Scientist: The target is H/ACA ribonucleoprotein complex subunit 2 from Penicillium: MSSPMDVPRAVWPLADDTLTYDLLELLHAAKQYGLLKKGTNRVQKCVNRGGAEIVILGADTNPIALVSHLPRLCEEKNIPCVYVPSKLAMGRACGRDGPIIAACIKLDPLADDLSDVIQQIKERVEALAI

The starting minibinder is: MSELEKKFERVKEFLFSEEFDKEFKIRSEENLKKFREVFIELFKEVYEDEEELKKALKLVDKMYKKGISFTIIKMVMASKMKKYVEENQ

Computed backbone of the complex, before any changes:
């Protein structure tokens, strides 16, 4: 990494503080609407079936190999994928007492209340990848 | 930029200010009442239609009852205003 703006290759793109806060709030909202999938296996299945709107991963996952295959899969399926710094923060947002290393927000045609906000956050994540 | 677009931009500046975020960080019935009052005032700047205002306030109440934060609620409400502005130019 020769630039202070570069994110380590293993955890790219990484959300800044503002986007991280909004992503965590969105995860909590998604849980309340029944749109949340948690865990690497469930997230992977959702992505493979084309049912994920956005994928969020914990950058402090150890070993990172537990989640590092997911960004490539998301790219192949044209699904926005982003790291947030803390798996513990993700866990709290998703209503768990422990960490969550991978979560996704499910595509649901009946999720009208959140649909525009989900789309706006997807666009902010997509802007990071450019 | 249309007059409606200018009004909406001023509304967005207020909704996404640090002062707003500090005041509405905590979910409470008192803050719900304050949020509704502020939103009504802002809606008058953008919308003329009382029925749209009533629908928007019902959505605020619904989301609050579901445990949704004011951070998300304001983002949803700003998106609805943006769509209205785009459709009425």
């Amino acid at each position: 990494m020769s630039s202070p703006m570069d994110v380590p290759r293993a955890v790219w793109p990484l959300a800044d503080d503002t986007l991280t806060y909004d992503l965590l709030e969105l995860l909590h909202a998604a849980k309340q609407y029944g749109l949340l999938k948690k865990g690497t296996n469930r997230v992977q299945k959702c992505v493979n079936r084309g049912g994920a709107e956005i994928v969020i991963l914990g950058a402090d996952t150890n070993p990172i190999a537990l989640v590092s295959h997911l960004p490539r899969l998301c790219e192949e399926k044209n699904i926005p994928c982003v790291y947030v710094p803390s798996k513990l923060a993700m866990g709290r947002a998703c209503g768990r007492d422990g960490p969550i290393i991978a979560a996704c927000i499910k595509l649901d045609p009946l999720a009208d209340d959140l649909s525009d906000v989900i789309q706006q956050i997807k666009e902010r994540v997509e802007a990071l990848a450019i | 930029m249309s007059e409606l677009e200018k009004k909406f931009e001023r509304v967005k500046e207020f909704l996404f200010s640090e002062e707003f975020d500090k005041e509405f960080k905590i979910r409470s019935e008192e803050n719900l009442k304050k949020f509704r009052e502020v939103f009504i005032e802002l809606f008058k700047e953008v919308y003329e239609d009382e029925e749209e205002l009533k629908k928007a306030l019902k959505l605020v109440d619904k989301m609050y009852k579901k445990g949704i934060s004011f951070t998300i609620i304001k983002m949803v409400m700003a998106s609805k205003m943006k769509k209205y502005v785009e459709e009425n130019q």

Colleague: All structures and binding effects here are model predictions, so experiments might show something different.

Scientist: The first variant changes binder glutamate 29 to aspartate, in helix 3, where it has no steady target contact. What happens?

Colleague: The mutation is predicted to be neutral, so the starting design remains the parent. Aspartate keeps the charge and also stays off the target.

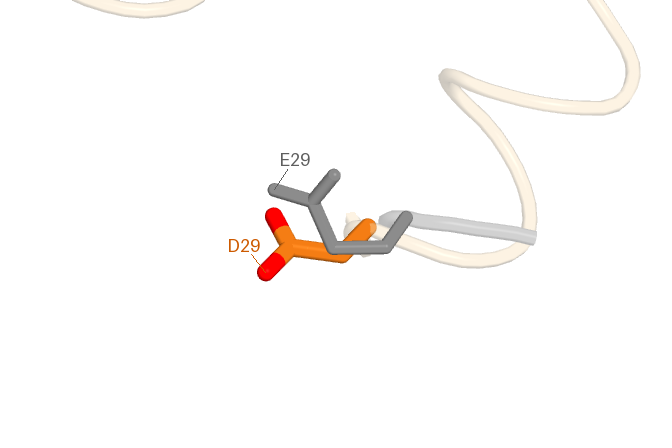
Glutamate 29 to aspartate, with the old side chain gray and the new one orange; target residues, blue in close-ups, are too distant to appear. Each close-up shows one of several predicted models, with close polar atoms joined by dashes; the text goes by what most predictions agree on, which may be fewer bonds.

Scientist: What about glycine 67 to alanine with isoleucine 72 to arginine? The loop glycine's backbone hydrogen-bonds to target His28, and the isoleucine, in helix 5, rests against target Glu25, Leu26 and Ala29.

Colleague: The pair is strongly disfavored by the calculation, and no reliable binding arrangement emerges. Arginine may bury a charge, or alanine may strain the loop.

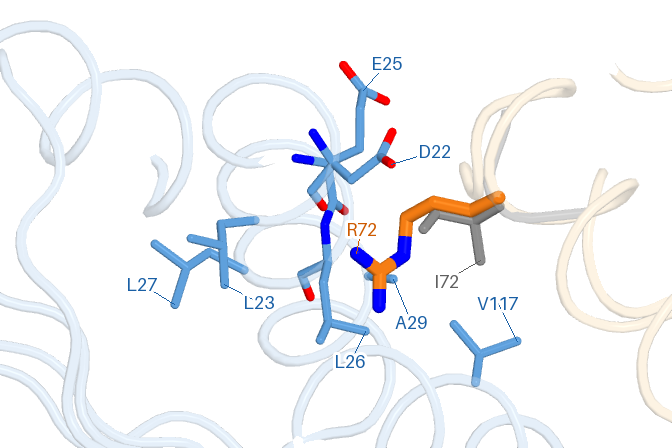
Isoleucine 72 to arginine, overlaid on the parent's pose near target Glu25, Leu26 and Ala29.

Scientist: Binder Lys66 lies against target Tyr33, and binder Ser69 hydrogen-bonds to target Glu25. How do lysine 66 to valine and serine 69 to arginine fare?

Colleague: They score far below the parent, with the binder's placement uncertain. Valine may not reach the ring, and arginine may be too long for serine's spot despite its complementary charge.

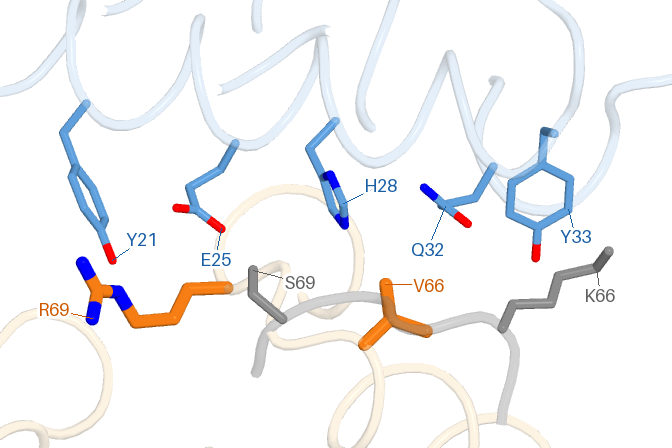
Lysine 66 to valine and serine 69 to arginine, overlaid on the parent's pose near target Glu25 and Tyr33.

Scientist: And serine 79 to tryptophan? This helix 5 serine touches target Asp116 and hydrogen-bonds to target Gln120.

Colleague: Predicted affinity decreases. Tryptophan touches both residues and hydrogen-bonds to the aspartate, but binder Lys83 loses its packing there, which suggests crowding by the ring.

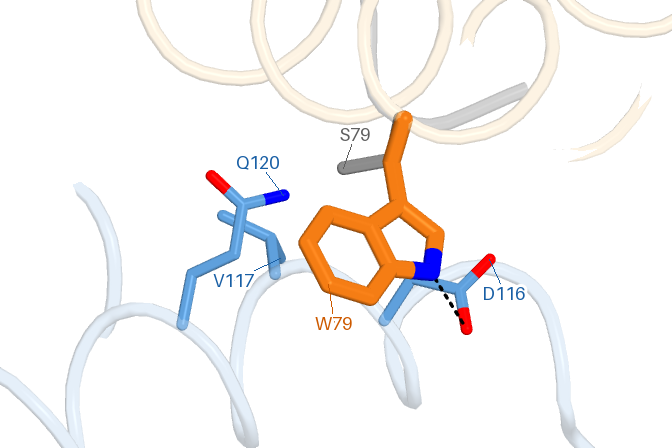
Serine 79 to tryptophan, with target Asp116, Val117 and Gln120.

Scientist: Next come aspartate 21 to arginine and valine 76 to alanine. The aspartate, in helix 2, has no steady target contact, while the valine, in helix 5, meets target Val117.

Colleague: This variant is predicted to bind more tightly and becomes the parent. Arginine makes no lasting contact and alanine only grazes target Val117, but binder Ile72 now packs against that valine, and binder Lys62 against target Asp113. Alanine may let the helix settle closer, though arginine could also help near this acidic surface.

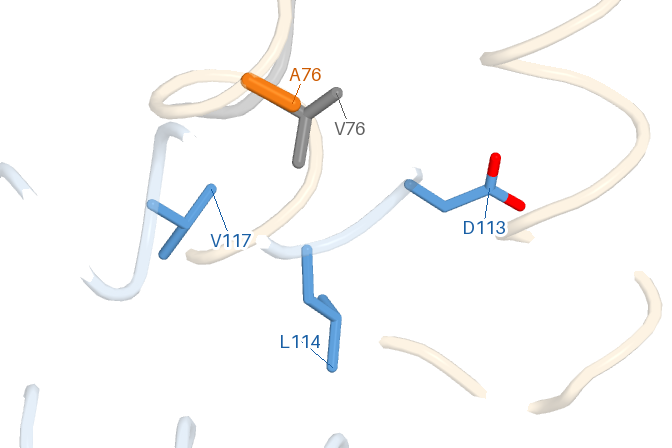
Valine 76 to alanine, with target Asp113, Leu114 and Val117.

Scientist: In this parent, binder Ser79 touches and hydrogen-bonds to target Asp116. What does serine 79 to threonine do?

Colleague: It is predicted to be deleterious. Threonine keeps the packing without the hydrogen bond, and binder Thr71 slips off target Glu25. Even an extra methyl group seems hard to fit.

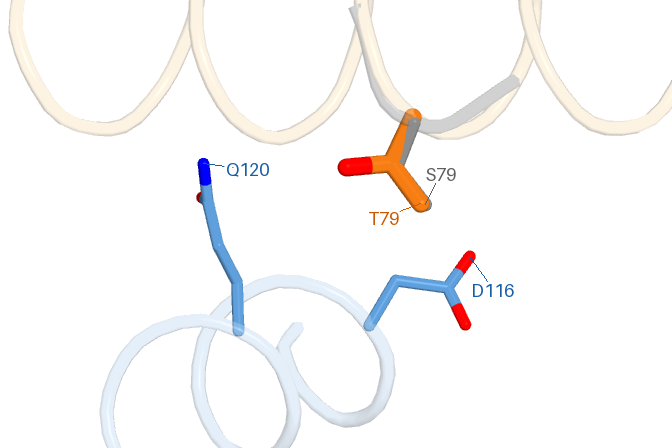
Serine 79 to threonine, beside target Asp116 and Gln120.

Scientist: Consider lysine 62 to tyrosine, methionine 63 to leucine and methionine 75 to leucine. The lysine forms a salt bridge with target Asp113, and binder Met63 brushes target Tyr33, Asp113 and Leu114. Binder Met75 lies across target Val117, Gln120 and Ile121, with a backbone hydrogen bond to the glutamine.

Colleague: Predicted affinity decreases sharply, and the binder cannot be placed with confidence. Losing the salt bridge or methionine's flexible reach could be responsible, but the effects cannot be separated.

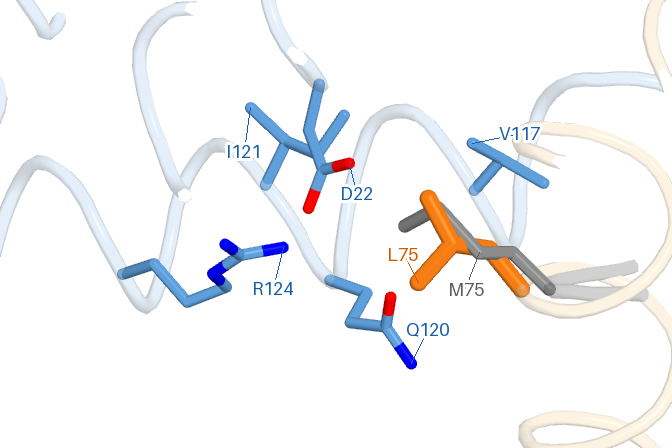
Methionine 75 to leucine, with target Val117, Gln120 and Ile121.

Scientist: What of alanine 76 to leucine with serine 79 to aspartate? The alanine skims target Val117, and the serine hydrogen-bonds to target Asp116.

Colleague: The variant is predicted to bind much more weakly. Leucine hardly engages target Asp113 and Val117, while the new aspartate sits against target Asp116, where the like charges probably repel.

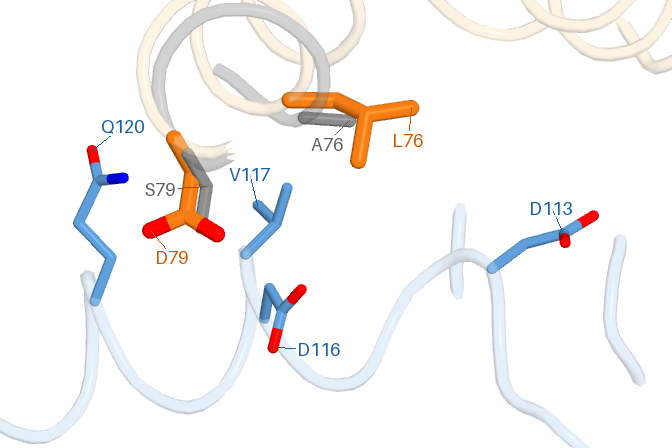
Alanine 76 to leucine and serine 79 to aspartate, with target Asp113, Asp116 and Val117.

Scientist: Now take leucine 59 to lysine, threonine 71 to methionine and methionine 75 to serine. The leucine touches target Asp113, the threonine target Tyr21 and Glu25, and the methionine target Val117, Gln120 and Ile121.

Colleague: These are heavily disfavored by the calculation, leaving no trustworthy pose. Serine plausibly leaves the hydrophobic patch uncovered, although either other mutation may contribute.

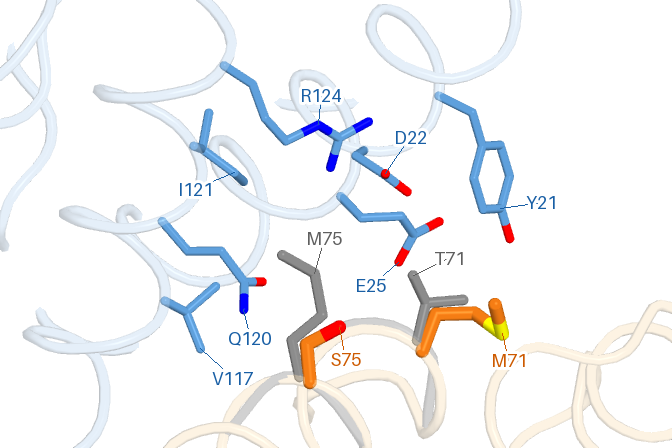
Methionine 75 to serine and threonine 71 to methionine, with target Tyr21, Glu25, Val117 and Ile121.

Scientist: In binder helix 4, Lys62 pairs with target Asp113 and Lys66 leans on target Tyr33. What follows from lysine 62 to methionine and lysine 66 to glutamine?

Colleague: The variant scores far below the parent. Methionine only brushes target Asp113, and glutamine leaves the ring for a faint contact with target Gln32. The lysines' charge and length likely secure this edge.

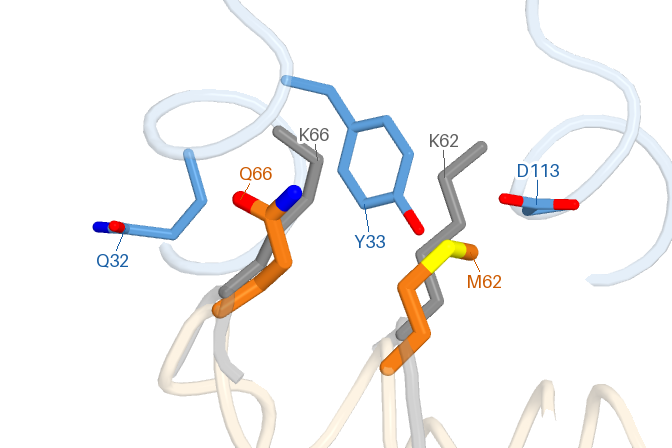
Lysine 62 to methionine and lysine 66 to glutamine, with target Gln32, Tyr33 and Asp113.

Scientist: How about glycine 67 to glutamine and methionine 75 to arginine? The glycine hydrogen-bonds to target His28, and the methionine covers target Val117, Gln120 and Ile121.

Colleague: Together they are predicted to be strongly deleterious. Both backbone hydrogen bonds survive, and arginine gains a salt bridge with target Asp22. However, it stops packing against target Gln120 and Ile121 and approaches target Arg124, so lost packing and repulsion may outweigh the bridge.

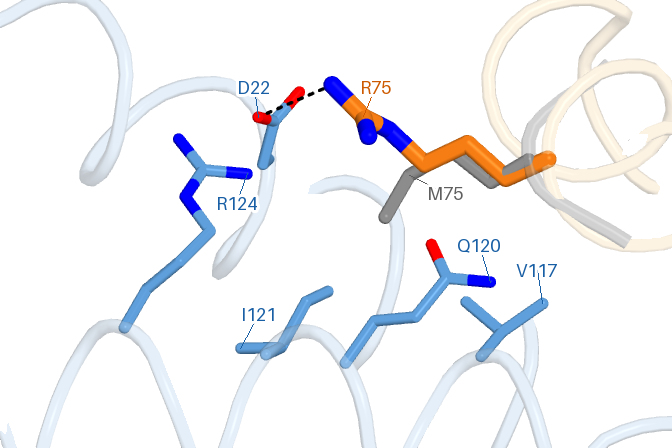
Methionine 75 to arginine, with target Asp22, Val117, Ile121 and Arg124.

Scientist: What happens with serine 79 to glycine, given the serine's hydrogen bond to target Asp116?

Colleague: Predicted affinity increases, making this the parent. Glycine scarcely touches target Asp116 and Gln120, and binder Thr71 loses its packing against target Glu25, so contacts don't explain the gain. Alongside tryptophan and threonine, it suggests that smallness matters more here than a hydrogen bond.

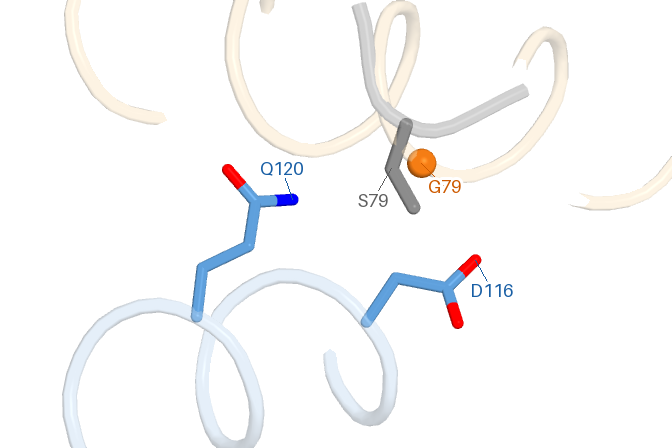
Serine 79 to glycine, beside target Asp116 and Gln120.

Scientist: And lysine 25 to glutamate with methionine 75 to isoleucine? The lysine sits in a loop without steady target contact, while the methionine still spans target Val117, Gln120 and Ile121.

Colleague: This variant is predicted to bind more weakly. Isoleucine meets target Asp22, Val117 and Gln120 but misses Ile121. Binder Gly67 loses its bond to target His28, though binder Lys82 gains a salt bridge with target Glu123. Shorter reach or the added negative charge may be the cost.

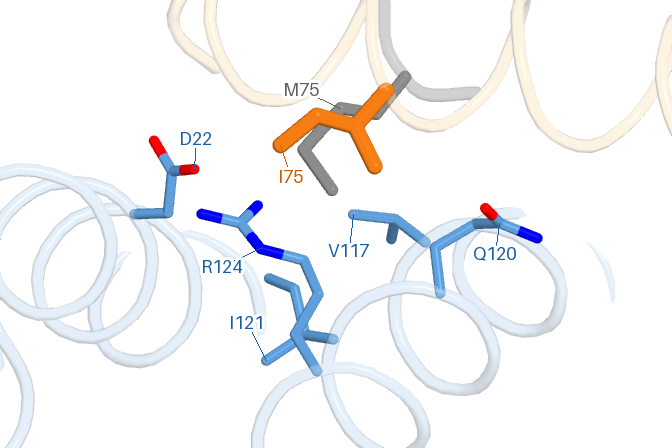
Methionine 75 to isoleucine, with target Asp22, Val117, Gln120 and Ile121.

Scientist: Next are methionine 63 to leucine and alanine 76 to leucine. The methionine lightly touches target Tyr33, Asp113 and Leu114, and the alanine grazes target Asp113, Asp116 and Val117.

Colleague: Predicted affinity decreases greatly. Binder Leu63 remains marginal, while binder Leu76 presses against target Asp113, Leu114 and Val117. Contacts appear elsewhere, including a salt bridge from binder Arg21 to target Asp22, but binder Leu59 and Lys62 lose their packing against target Asp113. The added bulk may wedge that side open.

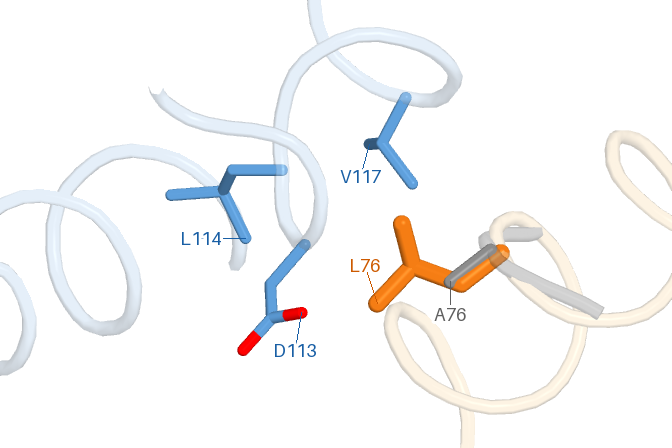
Alanine 76 to leucine, with target Asp113, Leu114 and Val117.

Scientist: What about leucine 59 to phenylalanine, which sits against target Asp113, together with alanine 76 to valine, near target Val117?

Colleague: They score far below the parent. Both new side chains pack against those same neighbors. Binder Met75 trades target Gln120 and Ile121 for Asp22, and binder Lys62 loses packing against target Asp113. That again fits limited room at binder position 76, though phenylalanine may share the blame.

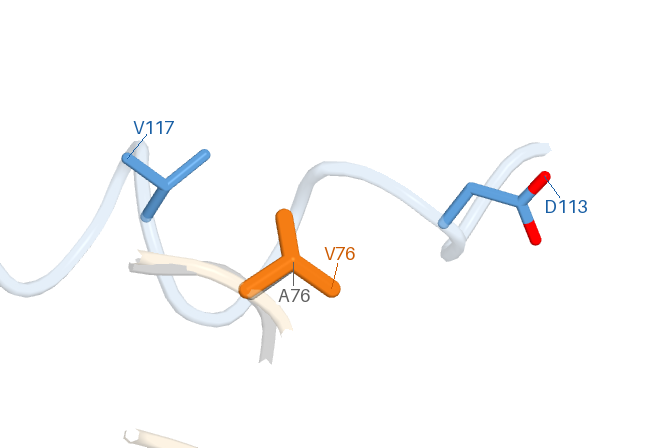
Alanine 76 to valine, with target Asp113 and Val117.

Scientist: Another variant combines lysine 25 to isoleucine, outside the interface, with methionine 75 to serine, over target Val117, Gln120 and Ile121. How does it fare?

Colleague: It is strongly disfavored by the calculation. Serine retains the contact with target Val117 and the backbone bond, but loses the other packing. A new salt bridge from binder Lys80 to target Asp112 apparently cannot compensate.

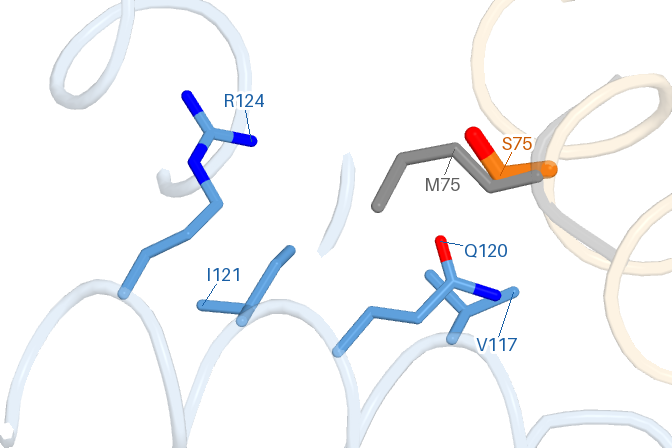
Methionine 75 to serine, with target Val117, Gln120 and Ile121.

Scientist: What do lysine 25 to arginine, glutamate 37 to lysine and phenylalanine 39 to isoleucine do? The latter two lie in helix 3, and none steadily contacts the target.

Colleague: They are predicted to be beneficial, and all three enter the parent. They also stay off the target, while binder Met75 exchanges packing against target Gln120 for Asp22. The contacts offer no clear explanation, though extra positive charge may suit this acidic site.

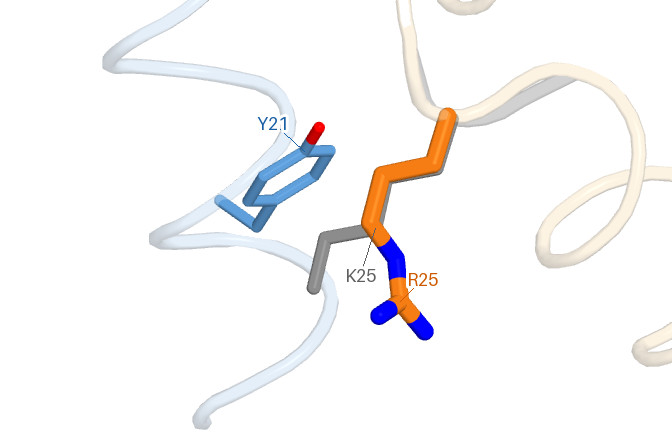
Lysine 25 to arginine, with target Tyr21.

Scientist: And leucine 59 to lysine with glycine 79 to aspartate? The leucine rests on target Asp113, and the glycine skims target Asp116 and Gln120.

Colleague: The variant is predicted to bind far more weakly. Lysine keeps leucine's contact, but aspartate lies against target Asp116, and binder Lys83 loses its packing there. Repulsion is a likely contributor, as both variants carrying this aspartate fare similarly.

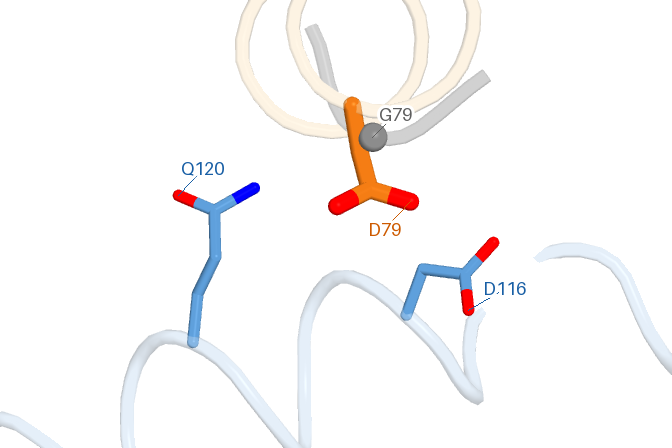
Glycine 79 to aspartate, beside target Asp116 and Gln120.

Scientist: What about glutamate 9 to leucine and valine 11 to alanine in helix 1, plus isoleucine 26 to valine in a loop? None has a steady target contact.

Colleague: The set is predicted to be neutral, and the parent stays. The replacements remain outside the interface, which probably accounts for that.

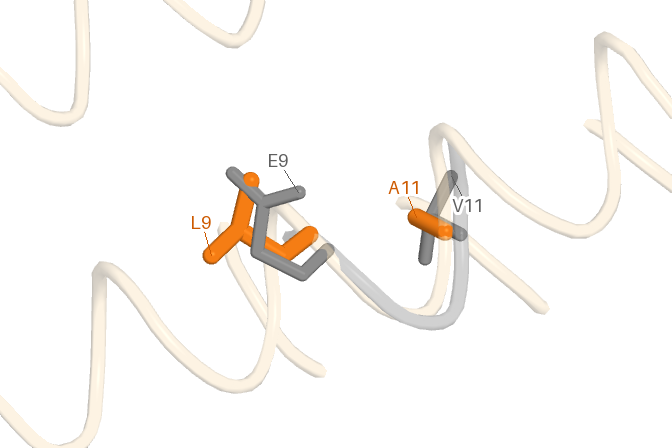
Glutamate 9 to leucine and valine 11 to alanine, with no target residue near enough to draw.

Scientist: Which design is best overall?

Colleague: It carries aspartate 21 to arginine, lysine 25 to arginine, glutamate 37 to lysine, phenylalanine 39 to isoleucine, valine 76 to alanine and serine 79 to glycine. It scores far above the start, with a confidently predicted interface.

Its sequence is: MSELEKKFERVKEFLFSEEFRKEFRIRSEENLKKFRKVIIELFKEVYEDEEELKKALKLVDKMYKKGISFTIIKMAMAGKMKKYVEENQ

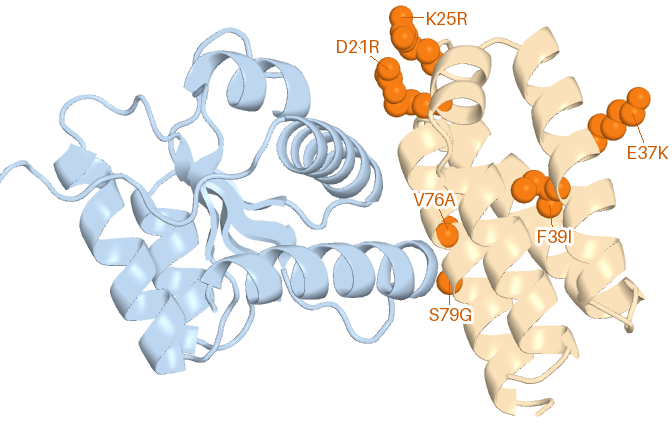
The final complex, with the target pale blue, the binder pale orange and side chains that differ from the start as orange spheres.

Scientist: So what does this target want from a binder?

Colleague: The predictions favor a hydrophobic center, with binder Ile68 against target Ala29 and Tyr33, binder Ile72 against target Leu26, Ala29 and Val117, and the flexible binder Met75 reaching target Val117 and Ile121. Nearby, binder Gly67 and Ser69 hydrogen-bond to target His28 and Glu25, respectively, while binder Leu59, Lys66 and Thr71 rest on target Asp113, Tyr33 and Tyr21. Binder Lys62 and Lys83 supply positive partners for target Asp113 and Asp116.

They also favor very small residues where helix 5 passes closest, with alanine at binder position 76 and glycine at 79. They disfavor bulk at either spot, an acid facing target Asp116, and replacing the central methionine or the helix 4 contact lysines. The evidence is cleanest for size at position 79, since the other interface positions change only in combination.